Side-chain preferences of a nanobody modelled against a Butyricimonas immunoglobulin domain

The target was an immunoglobulin domain-containing protein from Butyricimonas, and the sequence used may represent only one of its domains. The binder was a nanobody of 119 residues, numbered here sequentially along the chain.

Target sequence: MKKRIVFIFALFLGLTGFGGEGRVMEQSHINFHERVSALGEVLRIVKGLPEKIMVDEGQDVRFSATVSSSDYSVKWFKNGDEIVNGDRFFLSRNGNTATLLIKKVVPEDAGEYSVQFINKEGPIVSKTSLFVVLPE

Starting nanobody: EVQLVESGGGLVQPGGSLRLSCAASGRTISTYNMGWFRQAPGQEREFVALIRSSGGSTDYSDSAKGRFTISRDNAKNTVYLQMNSLKPEDTGVYFCAALRGDSFTIVYWGQGTQVTVSS

Modelled complex:
């Protein structure tokens, strides 16, 4: 049918790109390969931990970090010591995002925190510091 | 008990410099980690710089690195923040803080000093 030939010809000509916009078609093809490669090879921090954070004693604090892939293992650390799920410390994941929730912060919770995302390419790390404010 | 009093704030043009001072009384600050924090209008108070009691090591926020220098003079019981290459984004109230020696627990605050960077 003539209309099908016209559709194929229009799609093949790439009115959105390949004629005068040959760069657009090539750019789209290059971008597709680059995106596929990035998704399959290297973890990147998409959204890191906040740089430094300050909370009052007794408040809750939430740290979240997002990476470029869901294919990772994750560990959280306080002052270099690994954090595990427990009394006031809750670790969770949702897709590409890892979260640490600290309930009812006490002065001893103040310190340096980090999240380590690990895949076969090795670890990547995001860091923050938690300051705890005591009542006067 | 430690009392902290900031001074040296003011109005400055972009690219200018200010030196903030934090005079402590009541106790020597030699055993405290000392910090500077700031609060812009409508924002939460944020970390700027830290100087540790032991060894005098320092840490800075990303926005302060390369432009600000924290120092301490234990003989004068005073902490300083030298602020260079000031930007409008640096506008806010700057607070001195004393932290419990081996932790990031803030135990004392100063009253704050206003810094305004305006063209």
């Amino acid at each position: 049918m003539k209309k099908r030939i016209v559709f194929i010809f229009a799609l093949f000509l790439g009115l959105t790109g390949f004629g005068g916009e040959g760069r657009v078609m090539e750019q789209s093809h290059i971008n597709f390969h680059e995106r596929v490669s990035a998704l399959g090879e290297v973890l990147r921090i998409v959204k890191g931990l906040p740089e430094k954070i300050m909370v009052d004693e007794g408040q809750d604090v939430r740290f979240s970090a997002t990476v470029s892939s869901s294919d990772y293992s994750v560990k959280w650390f306080k002052n270099g010591d690994e954090i595990v799920n427990g009394d006031r410390f809750f670790l969770s994941r949702n897709g590409n995002t890892a979260t640490l929730l600290i309930k009812k912060v006490v002065p001893e919770d103040a310190g340096e925190y980090s999240v380590q995302f690990i895949n076969k390419e090795g670890p990547i790390v995001s860091k923050t510091s938690l300051f705890v404010v005591l009542p006067e | 008990e430690v009392q902290l009093v900031e001074s040296g704030g003011g109005l400055v043009q972009p690219g200018g410099s200010l030196r903030l001072s934090c005079a402590a009384s009541g106790r020597t600050i030699s055993t405290y980690n000392m910090g500077w924090f700031r609060q812009a209008p409508g924002q939460e108070r944020e970390f700027v710089a830290l100087i540790r009691s032991s060894g005098g090591s320092t840490d800075y926020s990303d926005s302060a690195k390369g432009r600000f220098t924290i120092s301490r003079d234990n003989a004068k019981n005073t902490v300083y923040l030298q602020m260079n290459s000031l930007k409008p984004e640096d506008t806010g109230v700057y607070f001195c803080a004393a932290l419990r020696g081996d932790s990031f627990t803030i135990v004392y605050w100063g009253q704050g000093t206003q810094v305004t960077v305006s063209s």

The site centred on the target's strand from Ser129 to Val133 and the following Leu134, together with the strand residues Lys52, Met54, Gly111 and Glu112, the loop residue Glu51 and the helical Pro107. In the starting design, CDR3 ran alongside the first of these strands, with Phe104 and Ile106 hydrogen-bonded to it backbone to backbone. The nanobody's framework residues Phe37, Arg45, Phe47 and Trp109 covered the target's Met54, Phe131 and Lys52 between them. In CDR2, Arg52 and Asp59 formed salt bridges with the target's Glu112 and Lys52, respectively.

All structures and changes in binding described here were computational predictions, not measurements. Each trial mutated the best nanobody found up to that point, termed the parent sequence, and was compared with it.

Trial 1. The mutations F104W and V107I were together expected to reduce affinity. The nanobody's Phe104 had lain against the target's Gly111, Glu112, Ser129, Leu130 and Phe131. Tryptophan kept the backbone hydrogen bond to the target's Val132 but lost contact with Glu112 and Leu130, while Ile107 met the target's Leu134 as valine had. The larger indole may have fitted less well, although either mutation could have been responsible. The parent sequence was retained.

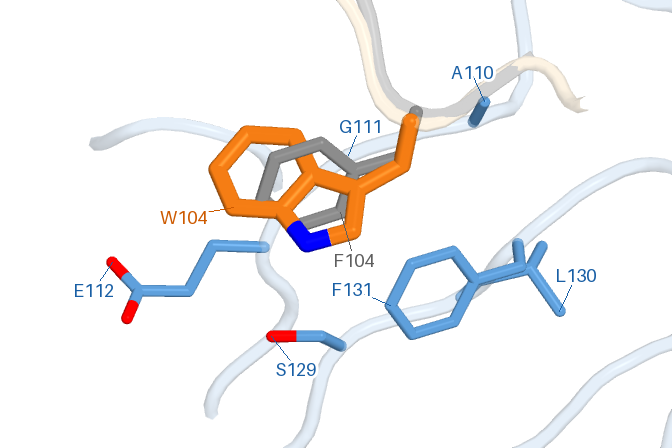
F104W beside the target's Gly111, Glu112 and Ser129 to Phe131, with the old side chain in gray, the new one in orange and target residues in blue. In every panel, a dashed line is a polar contact in that particular model; the text counts only contacts that most of the models share.

Trial 2. With R100L and I106Q, the modelled interface deteriorated sharply. The variant could not be placed reliably, so its contacts were unknown. In the parent sequence, Arg100 only grazed the target, whereas Ile106 lay against the target's Met54, Phe131 and Val133. A polar amide among these nonpolar side chains was the likelier cause, though it was not tested alone.

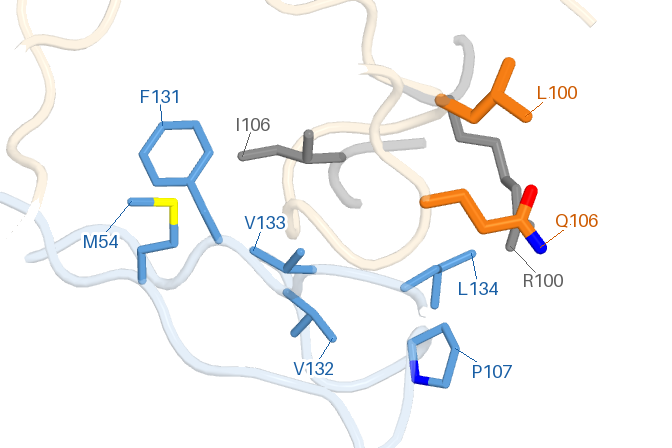
I106Q and R100L, shown with the target's Met54, Pro107 and Phe131 to Leu134.

Trial 3. A variant carrying F104V and T105A was predicted to bind far more weakly, and no dependable binding mode emerged. Valine removed the ring that had spanned five target residues. Alanine removed the hydroxyl of the nanobody's Thr105, a residue that had hydrogen-bonded to the backbone of the target's Pro107 and touched Leu134. Shrinking two neighbours at once probably left too little surface in contact.

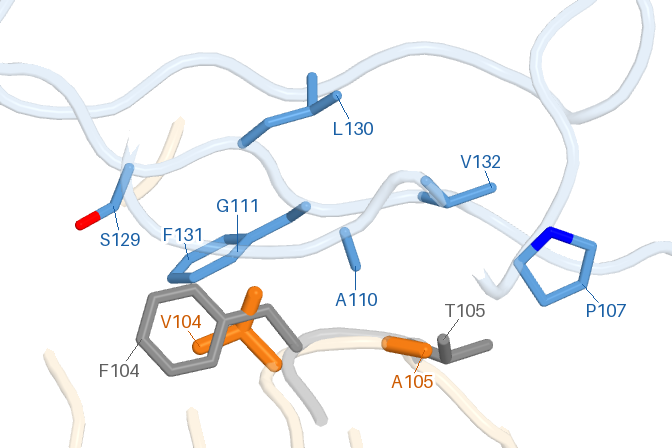
F104V and T105A near the target's Pro107, Gly111 and Ser129 to Val132.

Trial 4. Combining L99Q with I106T was expected to reduce affinity greatly. The nanobody's Leu99 and Ile106 had both rested on the target's Phe131, and the model found no convincing arrangement for their replacements. Polar groups are costly to bury against an aromatic ring without hydrogen-bond partners, which may explain the result, but the two effects could not be separated.

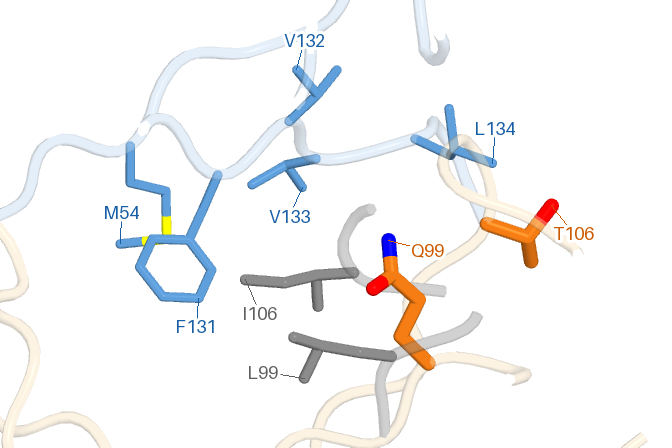
I106T and L99Q, with the target's Met54 and Phe131 to Leu134.

Trial 5. The single mutation F104G caused the modelled interface to deteriorate severely, leaving the nanobody's position uncertain. Glycine can in principle still form the backbone hydrogen bond to the target's Val132, but it has no side chain to cover Gly111, Leu130 and Phe131, and it makes the chain more flexible. Strand pairing at this position therefore seemed to need the support of a side chain.

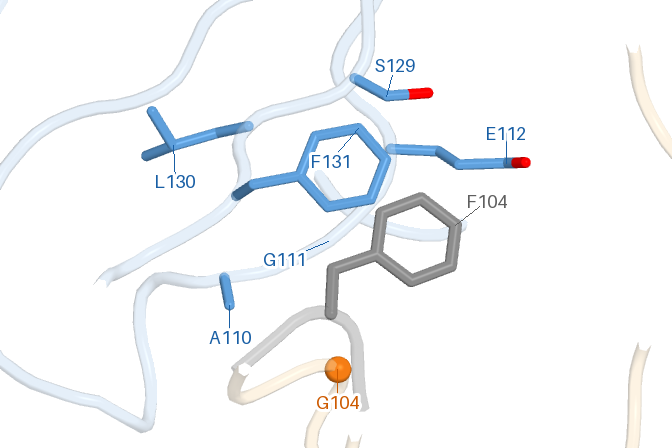
F104G opposite the target's Ala110 to Glu112 and Ser129 to Phe131.

Trial 6. R100A and F104Y left predicted affinity about the same. Tyrosine preserved all the contacts of phenylalanine and added a hydrogen bond to the target's Glu112, while the nanobody's Thr105 came to rest against the target's Pro107. Ala100 lost the marginal contacts of arginine. The new hydrogen bond brought no net gain in this pair, perhaps because it merely replaced bonds to water, and the parent sequence stood.

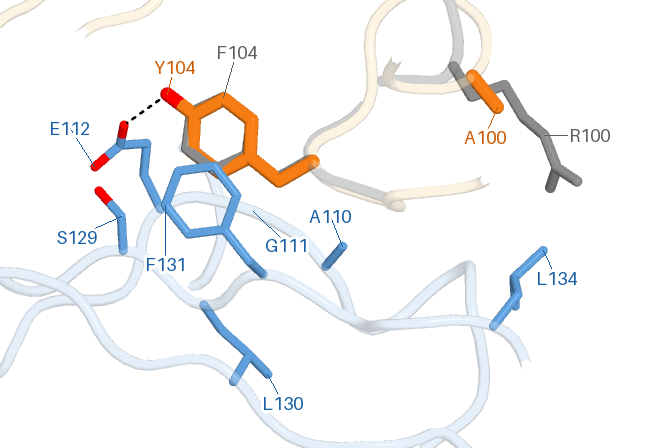
F104Y and R100A, with the target's Gly111, Glu112, Ser129 to Phe131 and Leu134.

Trial 7. With F104L, the modelled interface improved. Leucine retained the backbone bond to the target's Val132 and the contacts with Gly111, Leu130 and Phe131, but no longer reached the polar Glu112 and Ser129. An aromatic ring was thus unnecessary, and a smaller, more flexible side chain may have fitted the nonpolar part of this surface better. This variant became the parent sequence.

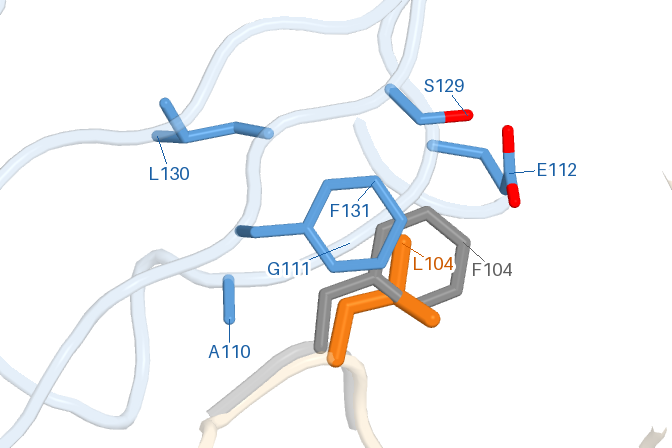
F104L among the target's Gly111, Glu112 and Ser129 to Phe131.

Trial 8. The pair L104I and V107F was predicted to weaken binding greatly, and gave no trustworthy model of the complex. Isoleucine branches closer to the backbone than leucine and may have fitted poorly against the target's Gly111, Leu130 and Phe131, in keeping with the valine variant of trial 3. Equally, a bulky phenylalanine may have crowded the target's Leu134.

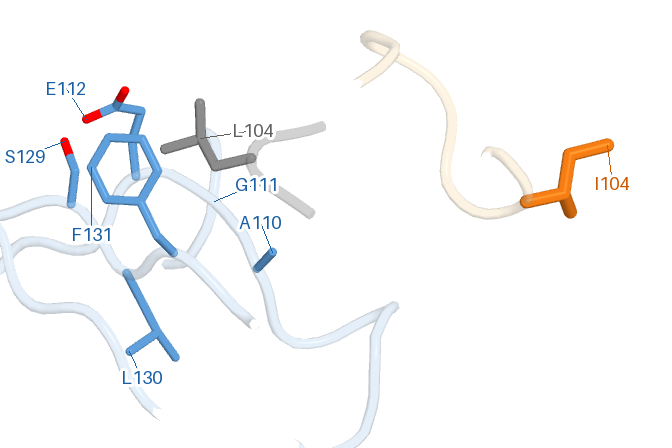
L104I, drawn with the target's Gly111, Leu130 and Phe131.

Trial 9. When R100Y was combined with V107I, the nanobody was predicted to bind more weakly. Tyr100 made no lasting contact where arginine had brushed the target's Pro107, and Ile107 still met the target's Leu134. Elsewhere, the nanobody's Ile106 lost the target's Met54, its Trp109 lost Val133, and its Asp59 came near the like-charged Glu112, suggesting a shift in how it sat. V107I was common to this trial and trial 1, which cast suspicion on it without isolating its effect.

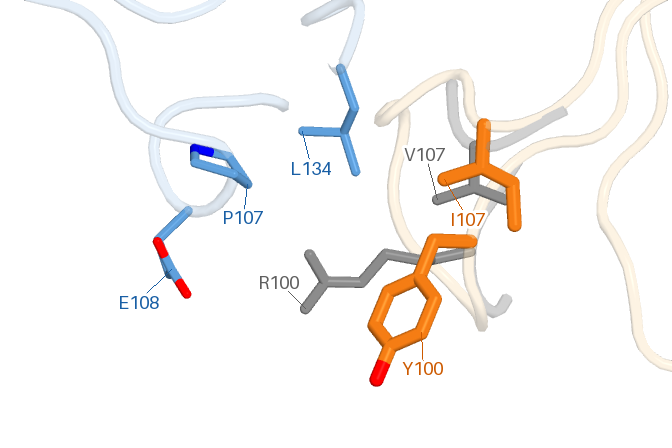
V107I and R100Y near the target's Pro107, Glu108 and Leu134.

Trial 10. On its own, I106F was expected to reduce affinity drastically. The nanobody's isoleucine had lain against the target's Met54, Phe131 and Val133 while its backbone bonded to Val132 and Leu134, whereas the variant had no well-defined placement. Hydrophobicity alone was evidently insufficient, and the ring was probably too large to fit while the strands stayed paired.

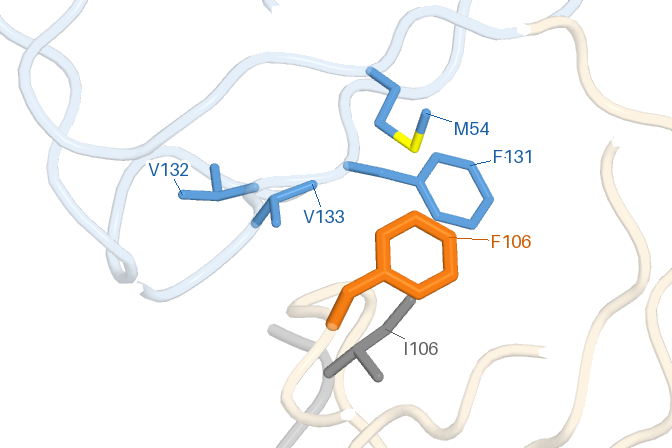
I106F facing the target's Met54 and Phe131 to Val133.

Trial 11. V107L produced no appreciable change in the modelled interface. Leucine only skimmed the target's Leu134, against which valine had rested more fully. That side-chain contact appeared to contribute little, and the parent sequence kept its valine.

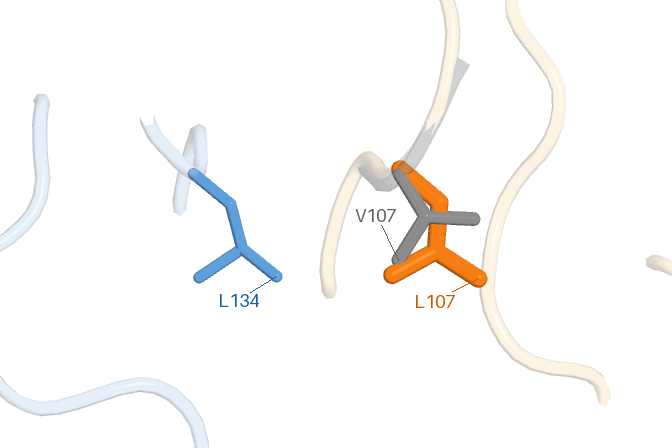
V107L beside the target's Leu134.

Trial 12. Together, D102G and T105Q were expected to enhance affinity. Neither aspartate nor glycine at CDR3 position 102 held a contact with the target. Like threonine, the nanobody's Gln105 hydrogen-bonded to the backbone of the target's Pro107 and lay against Pro107 and Leu134. The contacts therefore did not explain the gain, which might have come from a freer loop, the loss of a negative charge or a better fit of glutamine. Both mutations entered the parent sequence.

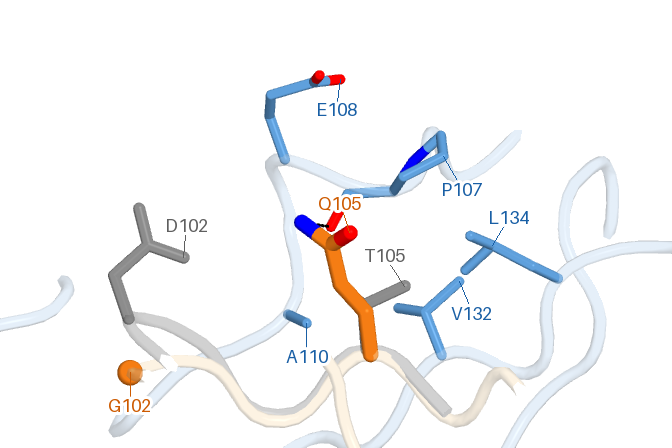
T105Q and D102G, with the target's Pro107, Ala110, Val132 and Leu134.

Trial 13. The CDR2 mutation S54I was predicted to bind about as tightly as the parent sequence. Neither serine nor isoleucine engaged the target consistently, so the added nonpolar surface presumably had nothing to bury itself against. It was not adopted.

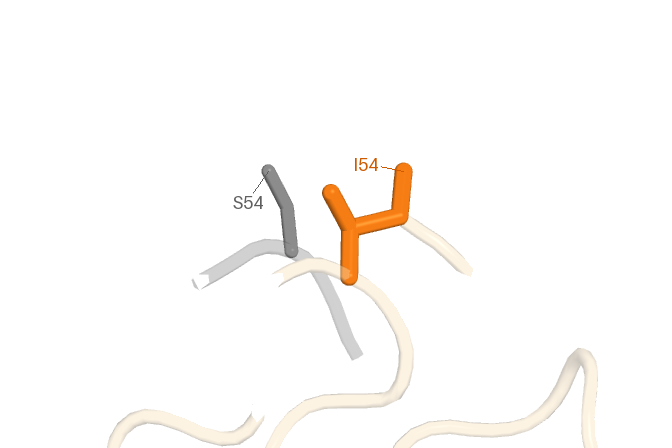
S54I, with no target residue near enough to be drawn.

Trial 14. I106L made the modelled interface deteriorate markedly. Yet leucine touched the same target residues, Met54, Phe131 and Val133, and kept both backbone bonds to Val132 and Leu134, so the contacts gave no explanation. Isoleucine is branched at its beta carbon and favours an extended strand more than leucine does. That preference, or its exact shape, may have mattered here.

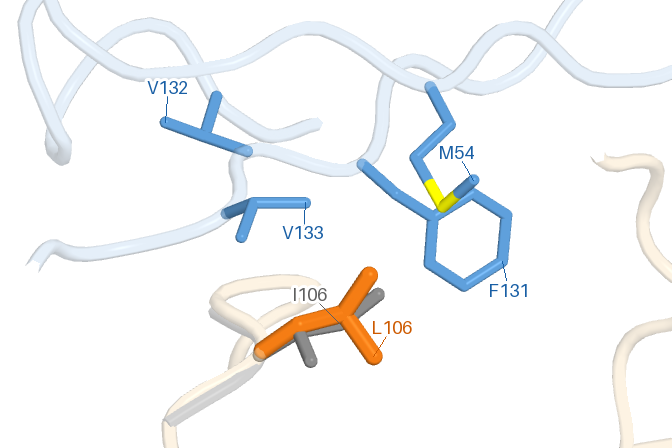
I106L against the target's Met54 and Phe131 to Val133.

Trial 15. Pairing S54I with V107L left expected affinity essentially unchanged. The nanobody's Ile54 remained clear of the target, and its Leu107 again made only glancing contact with the target's Leu134. Two mutations that had been neutral separately were also neutral together, and neither was kept.

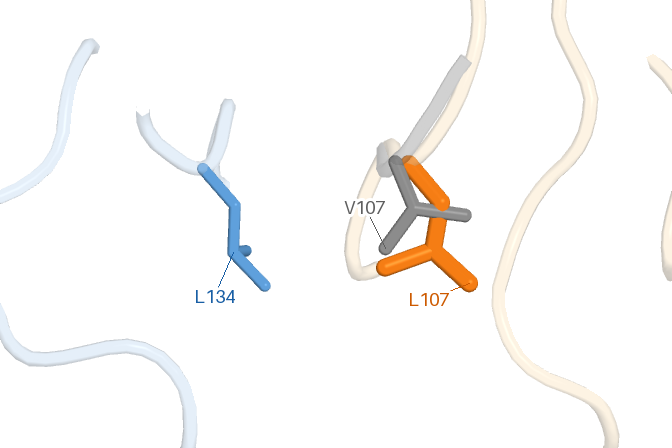
V107L and the target's Leu134.

Trial 16. After G101P, the modelled interface was much as before. This CDR3 position had no persistent contact with the target as either glycine or proline. Since proline strongly restricts the backbone, the loop apparently did not depend on the flexibility of glycine here. The parent sequence was unchanged.

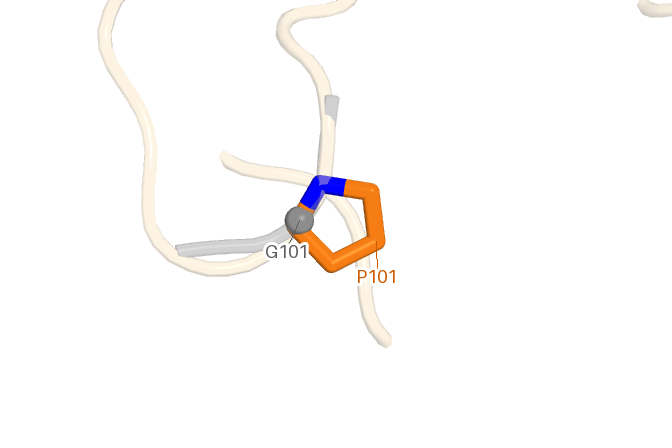
G101P, which had no target residue within drawing distance.

Trial 17. The variant with I106V was predicted to bind much more weakly, and its position on the target could not be established. Valine keeps the beta branch of isoleucine but is one carbon shorter, so it probably underfilled the space beside the target's Met54, Phe131 and Val133. Taken with trials 10 and 14, this suggested that both volume and branching mattered.

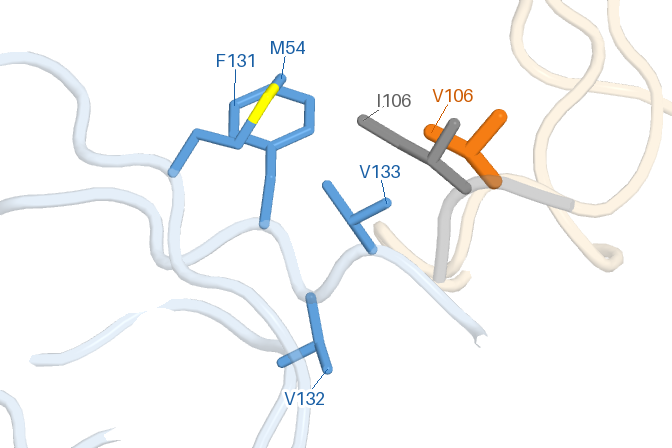
I106V alongside the target's Met54 and Phe131 to Val133.

Trial 18. With T28S and Q105V, the nanobody was predicted to bind more tightly. Position 28, in CDR1, had no sustained target contact before or after. Val105 gave up the hydrogen bond to the backbone of the target's Pro107 but stayed against Pro107 and Leu134, so that bond was dispensable. A nonpolar, strand-favouring residue plausibly suited these two partners, although a contribution from T28S could not be excluded. Both mutations were kept.

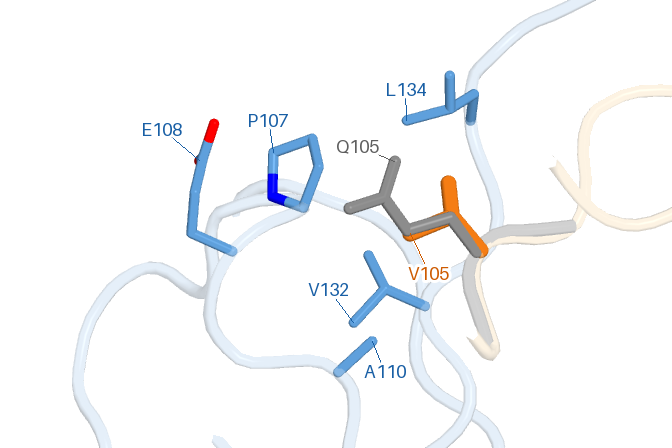
Q105V with the target's Pro107, Ala110, Val132 and Leu134.

The variant from trial 18 was the best design overall. It differed from the start by T28S, D102G, F104L and T105V, had a confidently modelled interface and was predicted to bind far more tightly.

Final sequence: EVQLVESGGGLVQPGGSLRLSCAASGRSISTYNMGWFRQAPGQEREFVALIRSSGGSTDYSDSAKGRFTISRDNAKNTVYLQMNSLKPEDTGVYFCAALRGGSLVIVYWGQGTQVTVSS

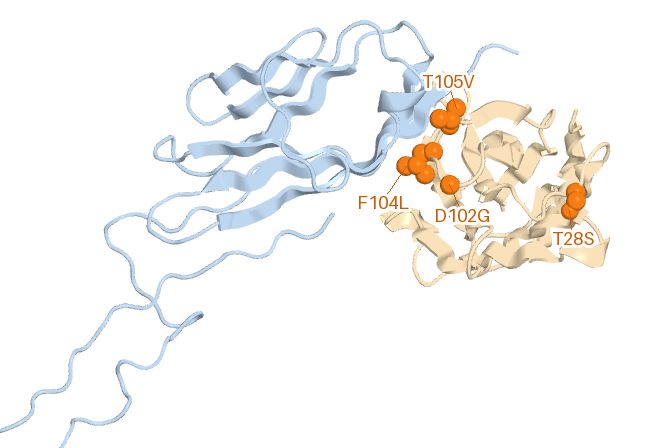
The final complex, with the target in pale blue, the nanobody in pale orange and side chains that differ from the start as orange spheres.

For this target, the predictions favoured a CDR3 paired backbone to backbone with the target's Val132 and Leu134 through nanobody positions 104 and 106. Position 106, against the target's Phe131 and Val133, required isoleucine among the residues tried. Phenylalanine, leucine and valine were each heavily penalised, as were the pairs containing glutamine or threonine. Position 104 favoured leucine over the target's Gly111, Leu130 and Phe131, with phenylalanine and tyrosine also accommodated. Glycine was strongly disfavoured there, while valine, isoleucine and tryptophan fared poorly but were tested only in pairs.

Position 105, against the target's Pro107 and Leu134, was valine in the best design and needed no side-chain hydrogen bond. Position 107 accepted valine or leucine, whereas isoleucine and phenylalanine appeared only in variants predicted to bind more weakly. The nanobody's Leu99, Phe37, Arg45, Phe47 and Trp109 completed the cover over the target's Phe131, Met54 and Val133, although none was tested alone. The two starting salt bridges were absent from the final model, and mutations at the non-contacting nanobody positions 54 and 101 made little difference. Overall, the predictions favoured closely fitting aliphatic side chains along the paired strand, and argued against polar groups or extra bulk facing the target's Phe131.